Student: A methionine juts from a helix of the target, beside the edge of a sheet. The protein is an A-factor biosynthesis hotdog domain-containing protein from Glycomyces, possibly just one domain of it.

The target sequence is: MSISSRTVIVVGVRFKGFSSEHPDVMTISQILEELQTGMHGTEGGTIRLRPGQGLTAADWERLEAVVVRVGVAHRMHLDPFATEPLGTAEVHKRLPSNALVAALHSTEPGVFRAALRIHNDNELLLDHQTGQHVQGMVVVEAARQMFLAVTERYYVAPERRGGYYFVINSMKTTFENFLFPLAAEIEYRVTEAAVGDPTRLRFAAEIGVHQGGRRCALTEVSFTAFESELIEGKEHRRATDAVSHESRLHAGVGAGA

The starting 63-residue minibinder is: MELSFTIHPNYTKEELEERKEKLEEKLEELKKENPDDPDIRLKIQFVKFQIEIIDEYLIVKDD

This is the structural model for those sequences.
């Protein structure tokens, strides 16, 4: 009698609408509950557990610990979990749950790859429960985080990182296929880099989101990085002018008393 | 579906502010449509994104 093998994809609770439609997709809560109650499925076969979207490294470590504790590690095998998303400073976010890019690396000159990593509590997901696919603004935001991280890590001298203010000159995102809460990759290809003036860097790039051998979306972007010290001076002057204007308006009102 | 925008390099501060006002009007118009339509939700989010980008541009724009 041959032993069968099955792959189960594990997703965060935010994606329960996807998991409920696909028997080989389970939420982290569902699989943990089944393991802890002894309802852990196929006897005599092996199970591969593969991470989808909505998970943290801590979730995966907990799942592994439970698999060991309930005594099924001999037939349940966890695929590797990628490293945590990039730090908030690299992707210009305040909350770690809003970071979407992980495992950023260079594959050849001007070409970079990363894993799409959607936190279960990403603010883009909190607005509405969607159907089975990932909403489109996740793709747009992932493209933004990708060009920020690539530029900071690979095109800015280490001593100048965090010292630039970024603006988008143009952006076009074309949605070509649905993106599901499964593993996905981001590919970044530099199409223009003008870095001769360190006070003003200019770039263009093509950013693809890929899943299952298909491109789900393509973002074409051009953007400029301005040295922050120049911008901070402008902002301060504008704030000073606004305070001065407000003070003059109130002086007229107070005098009329 | 395709989402795009461009900020022309010769836009004045006044032209950027005018475009922001038009986007704010479009945002209010979209909010009156079906809130359960995923395409409407995406368009709303993208209009908000464009407004944010214009605000960032206004900081760097010379007077």
């Amino acid at each position: 009698m041959s032993i069968s093998s099955r792959t189960v994809i594990v997703v965060g609770v935010r994606f329960k609408g996807f998991s409920s439609e696909h028997p080989d997709v389970m939420t982290i809560s569902q699989i943990l509950e089944e393991l802890q109650t002894g309802m852990h499925g196929t006897e005599g076969g092996t199970i591969r557990l593969r991470p989808g979207q909505g998970l943290t490294a801590a979730d995966w470590e907990r799942l592994e610990a439970v698999v060991v504790r309930v005594g099924v590690a001999h037939r349940m095998h966890l695929d590797p979990f990628a490293t945590e998303p990039l730090g908030t400073a690299e992707v210009h976010k305040r909350l770690p749950s809003n970071a979407l890019v992980a495992a950023l690396h260079s594959t050849e000159p001007g070409v970079f790859r990363a894993a799409l990593r959607i936190h279960n509590d990403n603010e883009l997901l909190l607005d509405h429960q969607t159907g089975q696919h990932v909403q489109g603004m996740v793709v747009v935001e992932a493209a933004r985080q990708m060009f920020l991280a690539v530029t900071e890590r690979y095109y800015v001298a280490p001593e100048r990182r965090g010292g630039y203010y970024f603006v988008i000159n143009s952006m076009k995102t074309t949605f070509e296929n649905f993106l599901f809460p499964l593993a996905a990759e981001i590919e970044y290809r530099v199409t223009e880099a003008a870095v001769g003036d360190p006070t003003r860097l200019r770039f263009a790039a093509e950013i693809g989101v890929h899943q299952g051998g298909r491109r789900c979306a393509l973002t074409e972007v051009s953007f400029t990085a301005f040295e922050s010290e120049l911008i901070e001076g402008k902002e301060h002057r504008r704030a000073t002018d606004a305070v001065s204007h407000e003070s003059r308006l109130h002086a007229g009102v107070g005098a009329g008393a | 579906m395709e989402l795009s925008f461009t900020i022309h390099p010769n836009y004045t501060k006044e032209e950027l502010e005018e475009r922001k006002e038009k986007l704010e009007e479009k945002l209010e118009e979209l909010k009156k449509e079906n809130p359960d339509d995923p395409d409407i939700r995406l368009k709303i989010q993208f209009v908000k994104f464009q407004i944010e980008i214009i605000d960032e541009y206004l900081i760097v724009k010379d007077d």

Tutor: That is the target's Met137. The binder lays its first strand along the sheet edge and its second helix across the methionine. All structures and binding effects here come from prediction, not measurement.

Student: The first candidate has R41H and F49Q. The binder's Arg41 touches target His128, and its Phe49 lies against target Met137, Val140, Arg144, Ile168 and Met171. Would these mutations change binding?

Tutor: Yes, it is predicted to be weaker, so the start remains the incumbent, the best so far. His41 still reaches His128, but Gln49 keeps only Met137, and the binder's Phe5 and Phe46 lose packing too. A polar amide probably fills this mostly greasy pocket poorly.

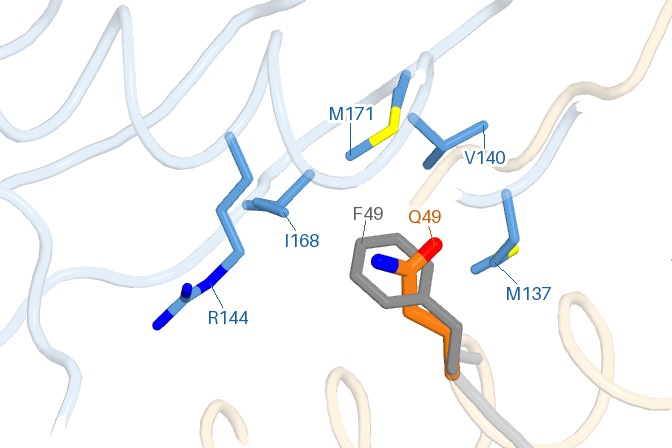
F49Q beside target Met137, Val140, Arg144, Ile168 and Met171, with the old side chain gray, the new one orange and target residues blue. These views use one predicted model apiece and draw its polar contacts as dashes; some don't hold up in repeat predictions, and the text doesn't count them.

Student: Do M1L, L42Q and I53E weaken binding? The binder's Met1 pairs with target Phe175, its Leu42 touches target Gly136, Met137 and Phe175, and its Ile53 meets target Ile168.

Tutor: Yes, severely in the prediction, and they are dropped. No reliable bound arrangement emerges. Putting polar groups at two hydrophobic contacts is a plausible cause, though no mutation can be singled out.

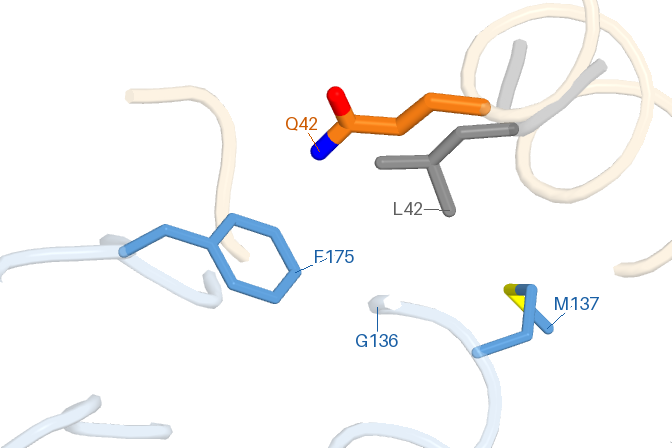
L42Q laid onto the earlier design's pose, near target Gly136, Met137 and Phe175.

Student: How about E15Q, I59F and V60L? The binder's Glu15 has no lasting contact. Its Ile59 rests on target Tyr165, and its Val60 on target Tyr165, Phe226 and Ile231.

Tutor: They favour predicted binding, and this becomes the incumbent. Gln15 stays clear of the target. Phe59 adds packing against target Ile231, Lys234 and Arg238, Leu60 adds target Val167, and the binder's Tyr57 now touches target Ile168 and hydrogen-bonds to its backbone. The larger side chains seem to cover this patch better, although the credit is shared.

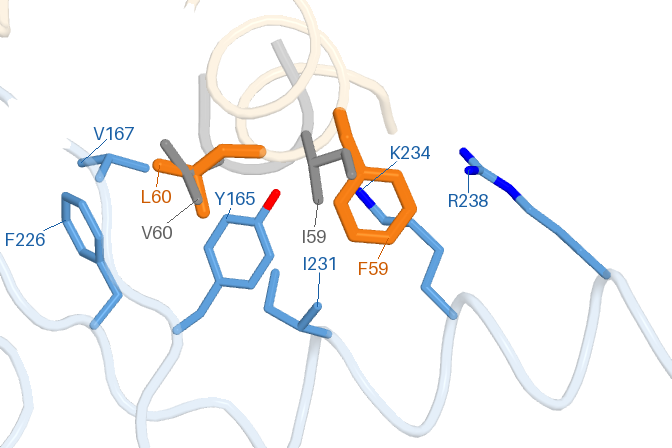
V60L and I59F with target Tyr165, Val167, Phe226, Ile231, Lys234 and Arg238.

Student: Are S4Y, R41V and F49K harmful or helpful? The binder's Ser4 touches target Lys172, its Arg41 meets target His128, and its Phe49 occupies the pocket.

Tutor: Very harmful, the prediction suggests, so the incumbent stands. The binder finds no convincing placement. I suspect Lys49, which would bury a positive charge near target Arg144, but the other mutations may contribute.

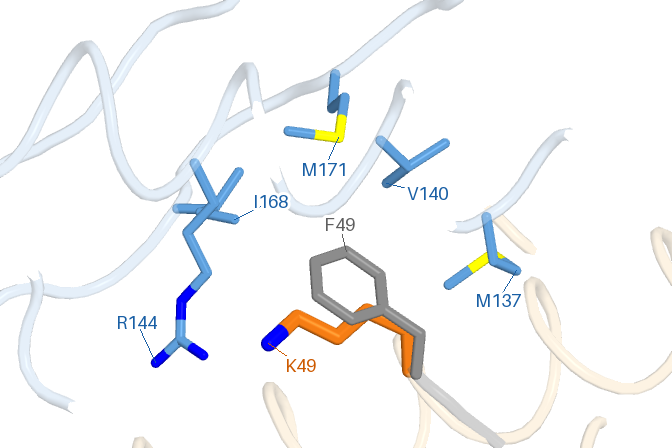
F49K laid onto the earlier design's pose, among target Met137, Val140, Arg144, Ile168 and Met171.

Student: What is the effect of E2Y with E56F? The binder's Glu2 lies against target Lys172, and its Glu56 against target Tyr165.

Tutor: Strongly unfavourable for computed binding, so neither is kept. Tyr2 adds target Thr174 and Phe56 adds target Val167, yet the binder's Met1, Tyr57 and Phe59 lose packing on target Phe175, Ile168 and Tyr165, respectively. The rings may gain their contacts at their neighbours' expense.

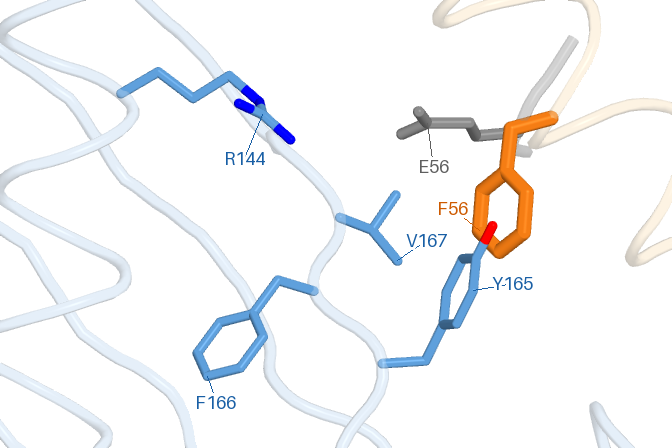
E56F near target Arg144, Tyr165, Phe166 and Val167.

Student: Would E2Q and F49G make a difference? They replace the binder's glutamate on target Lys172 and its phenylalanine in the pocket.

Tutor: Yes, modelled binding is far weaker, and the incumbent stays. Gln2 gains a hydrogen bond to target Thr174, and the binder's Arg41 gains one to target His128, but Gly49 holds no steady contact. Those bonds probably cannot repay an emptied pocket, and glycine also tends to destabilise helices.

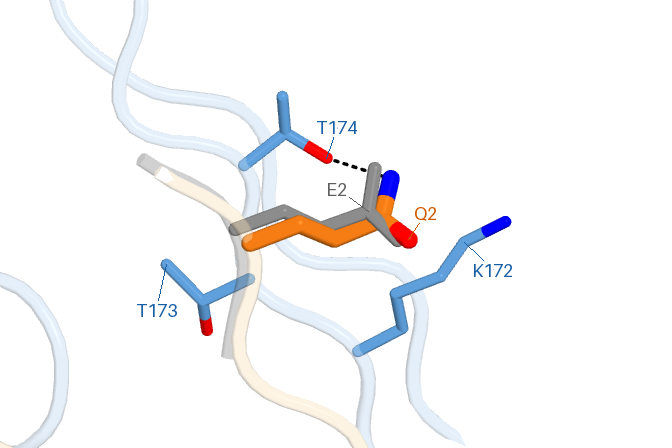
E2Q beside target Lys172, Thr173 and Thr174.

Student: Do L3E and Y57F weaken binding? The binder's Leu3 pairs with target Thr173 and touches Phe175. Its Tyr57 sits on target Val167 and Ile168, hydrogen-bonding to the Ile168 backbone and to Asn169.

Tutor: Yes, a large loss is predicted, and both are discarded. There is no dependable model of the complex. Glu3 would put charge against an aromatic ring, while Phe57 lacks the hydrogen-bonding hydroxyl; either could matter.

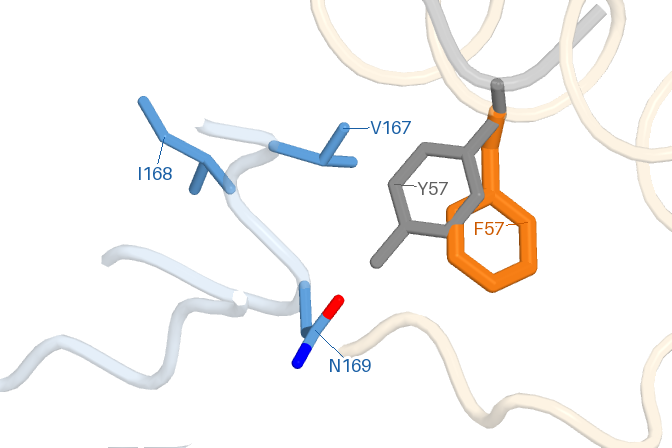
Y57F beside target Val167, Ile168 and Asn169.

Student: Do L42P and Y57T favour or disfavour binding? They replace the binder's leucine over target Met137 and that same tyrosine.

Tutor: They heavily disfavour it in the model, so nothing carries forward. Pro42 only grazes Met137, and Thr57 scarcely reaches target Val167. Proline is likely to distort the helix, and threonine looks too short for tyrosine's hydrogen bonds.

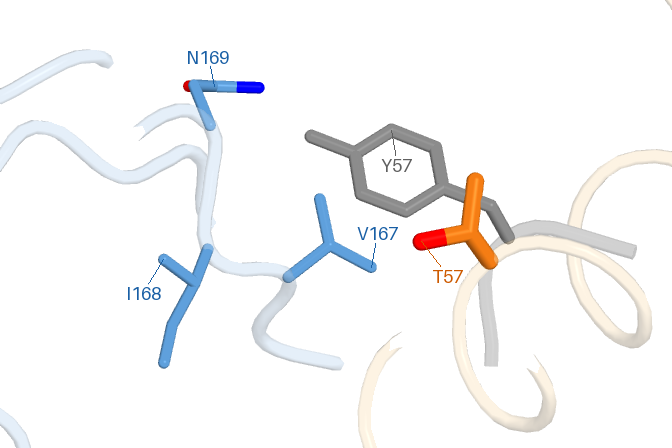
Y57T with target Val167, Ile168 and Asn169.

Student: Are P38E and E56Q harmful or helpful? The binder's Pro38 makes no steady contact, while its Glu56 has both packing and a backbone hydrogen bond with target Tyr165.

Tutor: Helpful, by prediction, making this the new incumbent. Glu38 rests against target His133 and hydrogen-bonds to it. Gln56 keeps the Tyr165 packing without the hydrogen bond, and the binder's Met1 loses packing on target Phe175. The new polar anchor may explain the gain, but neither mutation appears alone.

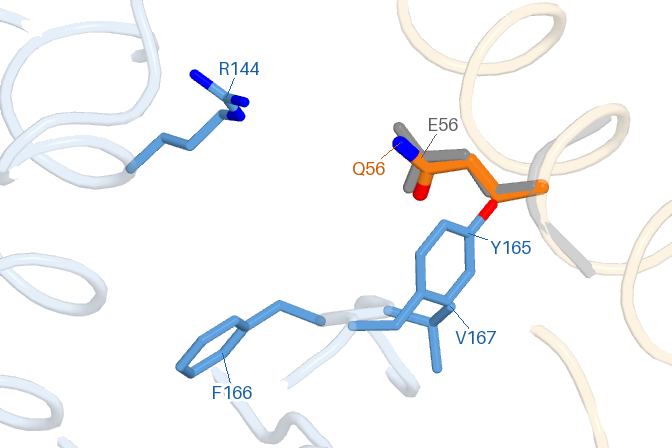
E56Q near target Arg144, Tyr165, Phe166 and Val167.

Student: How would you characterise D62S with D63S? The binder's Asp62 now makes backbone hydrogen bonds with target Lys234 and Arg238, and its Asp63 just brushes that basic patch.

Tutor: Neutral: predicted binding is about the same, so the incumbent stays. Ser62 still hydrogen-bonds to both residues, and Ser63 remains marginal. The tail's negative charges appear dispensable.

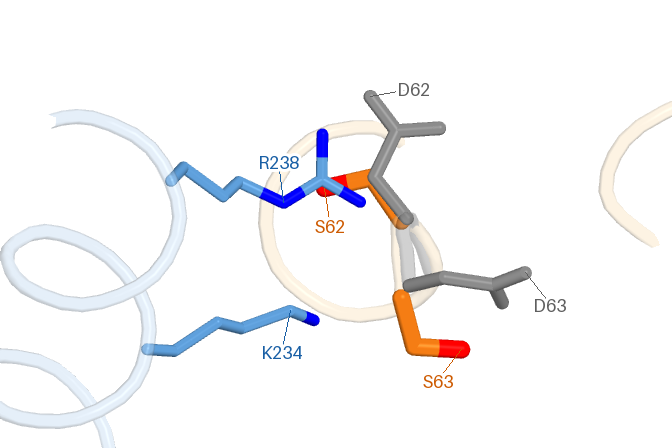
D62S and D63S beside target Lys234 and Arg238.

Student: Would P35Q, Y57H and D63N alter binding? The binder's Pro35 has no stable contact, its Tyr57 bonds to target Ile168 and Asn169, and its Asp63 skims the basic patch.

Tutor: Essentially no, according to the prediction, and they are not adopted. Gln35 stays away, and Asn63 barely meets target Ile231. His57 loses Asn169 but keeps target Val167 and the bond to the Ile168 backbone. Phenylalanine cannot make that bond and threonine doesn't, so a ring with a donor may be what counts.

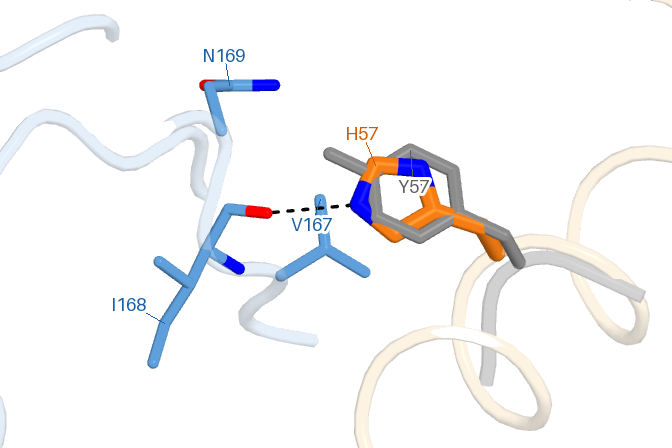
Y57H beside target Val167, Ile168 and Asn169.

Student: Do E38L, F49W and D63E weaken binding? The binder's Glu38 bonds to target His133, its Phe49 fills the pocket, and its Asp63 is peripheral.

Tutor: Yes, computed binding falls sharply, and the incumbent holds. Leu38 hardly touches His133. Trp49 stays in the pocket but loses target Arg144, while Glu63 gains a salt bridge to target Arg237. The lost hydrogen bond, an oversized ring, or both could be responsible.

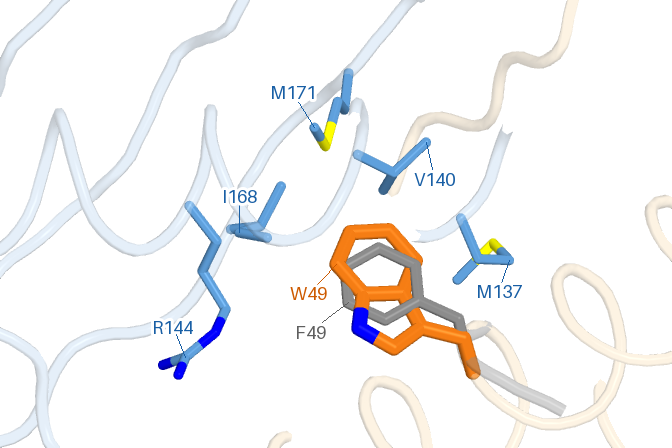
F49W among target Met137, Val140, Arg144, Ile168 and Met171.

Student: Which way do S4G, F46W and D63N push binding? The binder's Ser4 touches target Lys172, its Phe46 leans on target Met137, and its Asp63 makes only glancing contact.

Tutor: They greatly disfavour predicted binding and are left behind. No trustworthy pose is found. Asn63 seemed tolerated earlier, so suspicion falls on glycine loosening the strand or tryptophan crowding Met137.

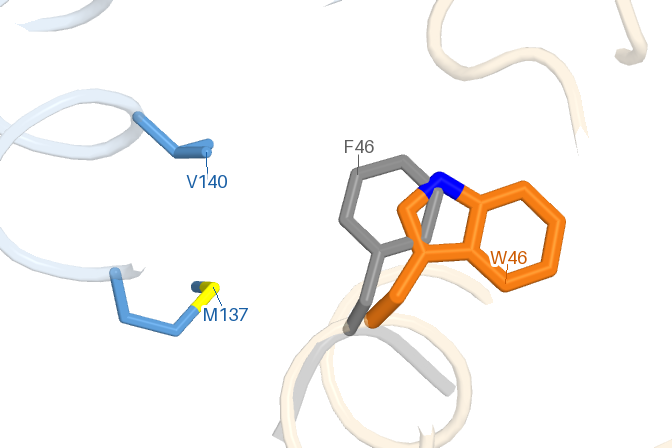
F46W laid onto the earlier design's pose, near target Met137 and Val140.

Student: Are I7V and I53V harmful or helpful? The binder's Ile7 pairs with the backbone of target Asn169, and its Ile53 touches target Ile168.

Tutor: Neither, as modelled, so the incumbent keeps its isoleucines. Both valines preserve those contacts, presumably because one is a backbone bond and the other survives slight trimming.

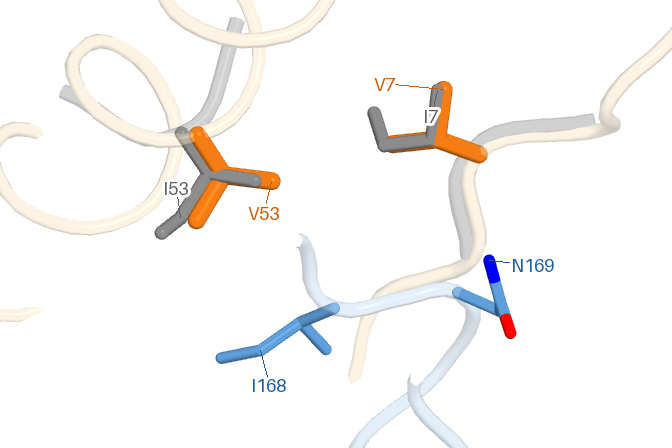
I7V and I53V beside target Ile168 and Asn169.

Student: And the effect of N10D with D62S? The binder's Asn10 has no persistent contact, and its Asp62 bonds to target Lys234 and Arg238.

Tutor: Neutral: expected binding barely moves, and neither is retained. Asp10 stays off the interface, and Ser62 again bonds to both residues, suggesting that aspartate is not required.

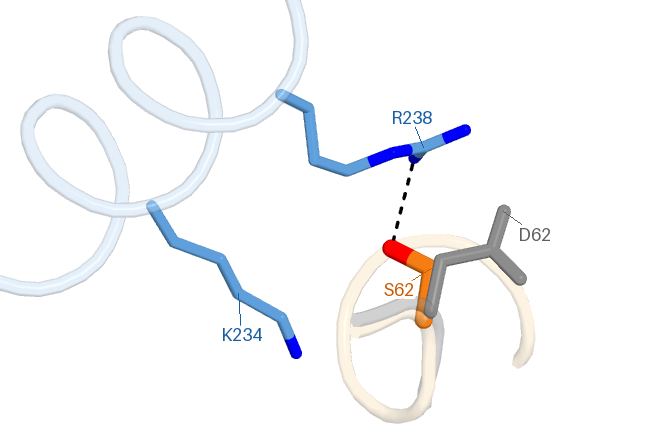
D62S beside target Lys234 and Arg238.

Student: Which design comes out best overall?

Tutor: The incumbent with E15Q, P38E, E56Q, I59F and V60L, predicted to bind far better than the start.

Its sequence is: MELSFTIHPNYTKEQLEERKEKLEEKLEELKKENPDDEDIRLKIQFVKFQIEIIDQYLFLKDD

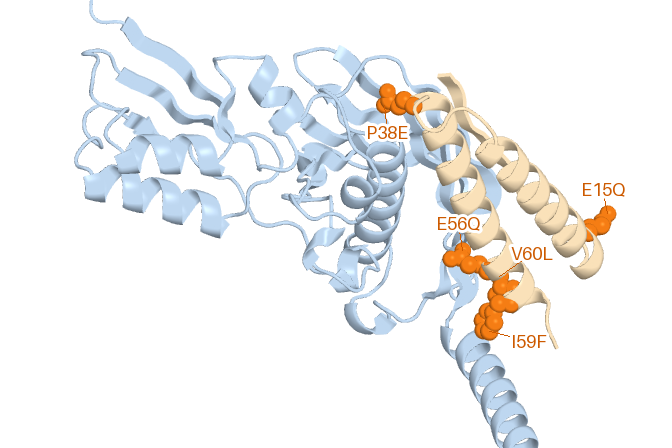
The whole final complex, with the target pale blue, the binder pale orange and side chains that differ from the start as orange spheres.

Student: So what does this target want from a binder?

Tutor: The predictions favour a strand paired with target Asn169, Met171, Thr173 and Phe175, and a helix with a hydrophobic face. On the binder, that means Phe49 in the pocket, supported by Leu3, Phe5, Leu42, Phe46 and isoleucine or valine at 53. They also favour a hydrogen-bonding ring at 57, large hydrophobic residues at 59 and 60 near target Tyr165, and Glu38 facing target His133, paired with Gln56. The binder's tail is forgiving.

Since mutations come in groups, the warnings are inferences. The predictions argue against replacing Phe49, putting polar or charged groups on the hydrophobic face, adding bulkier rings at 2, 46 or 56, and placing glycine or proline within the contacting strand or the body of the helix.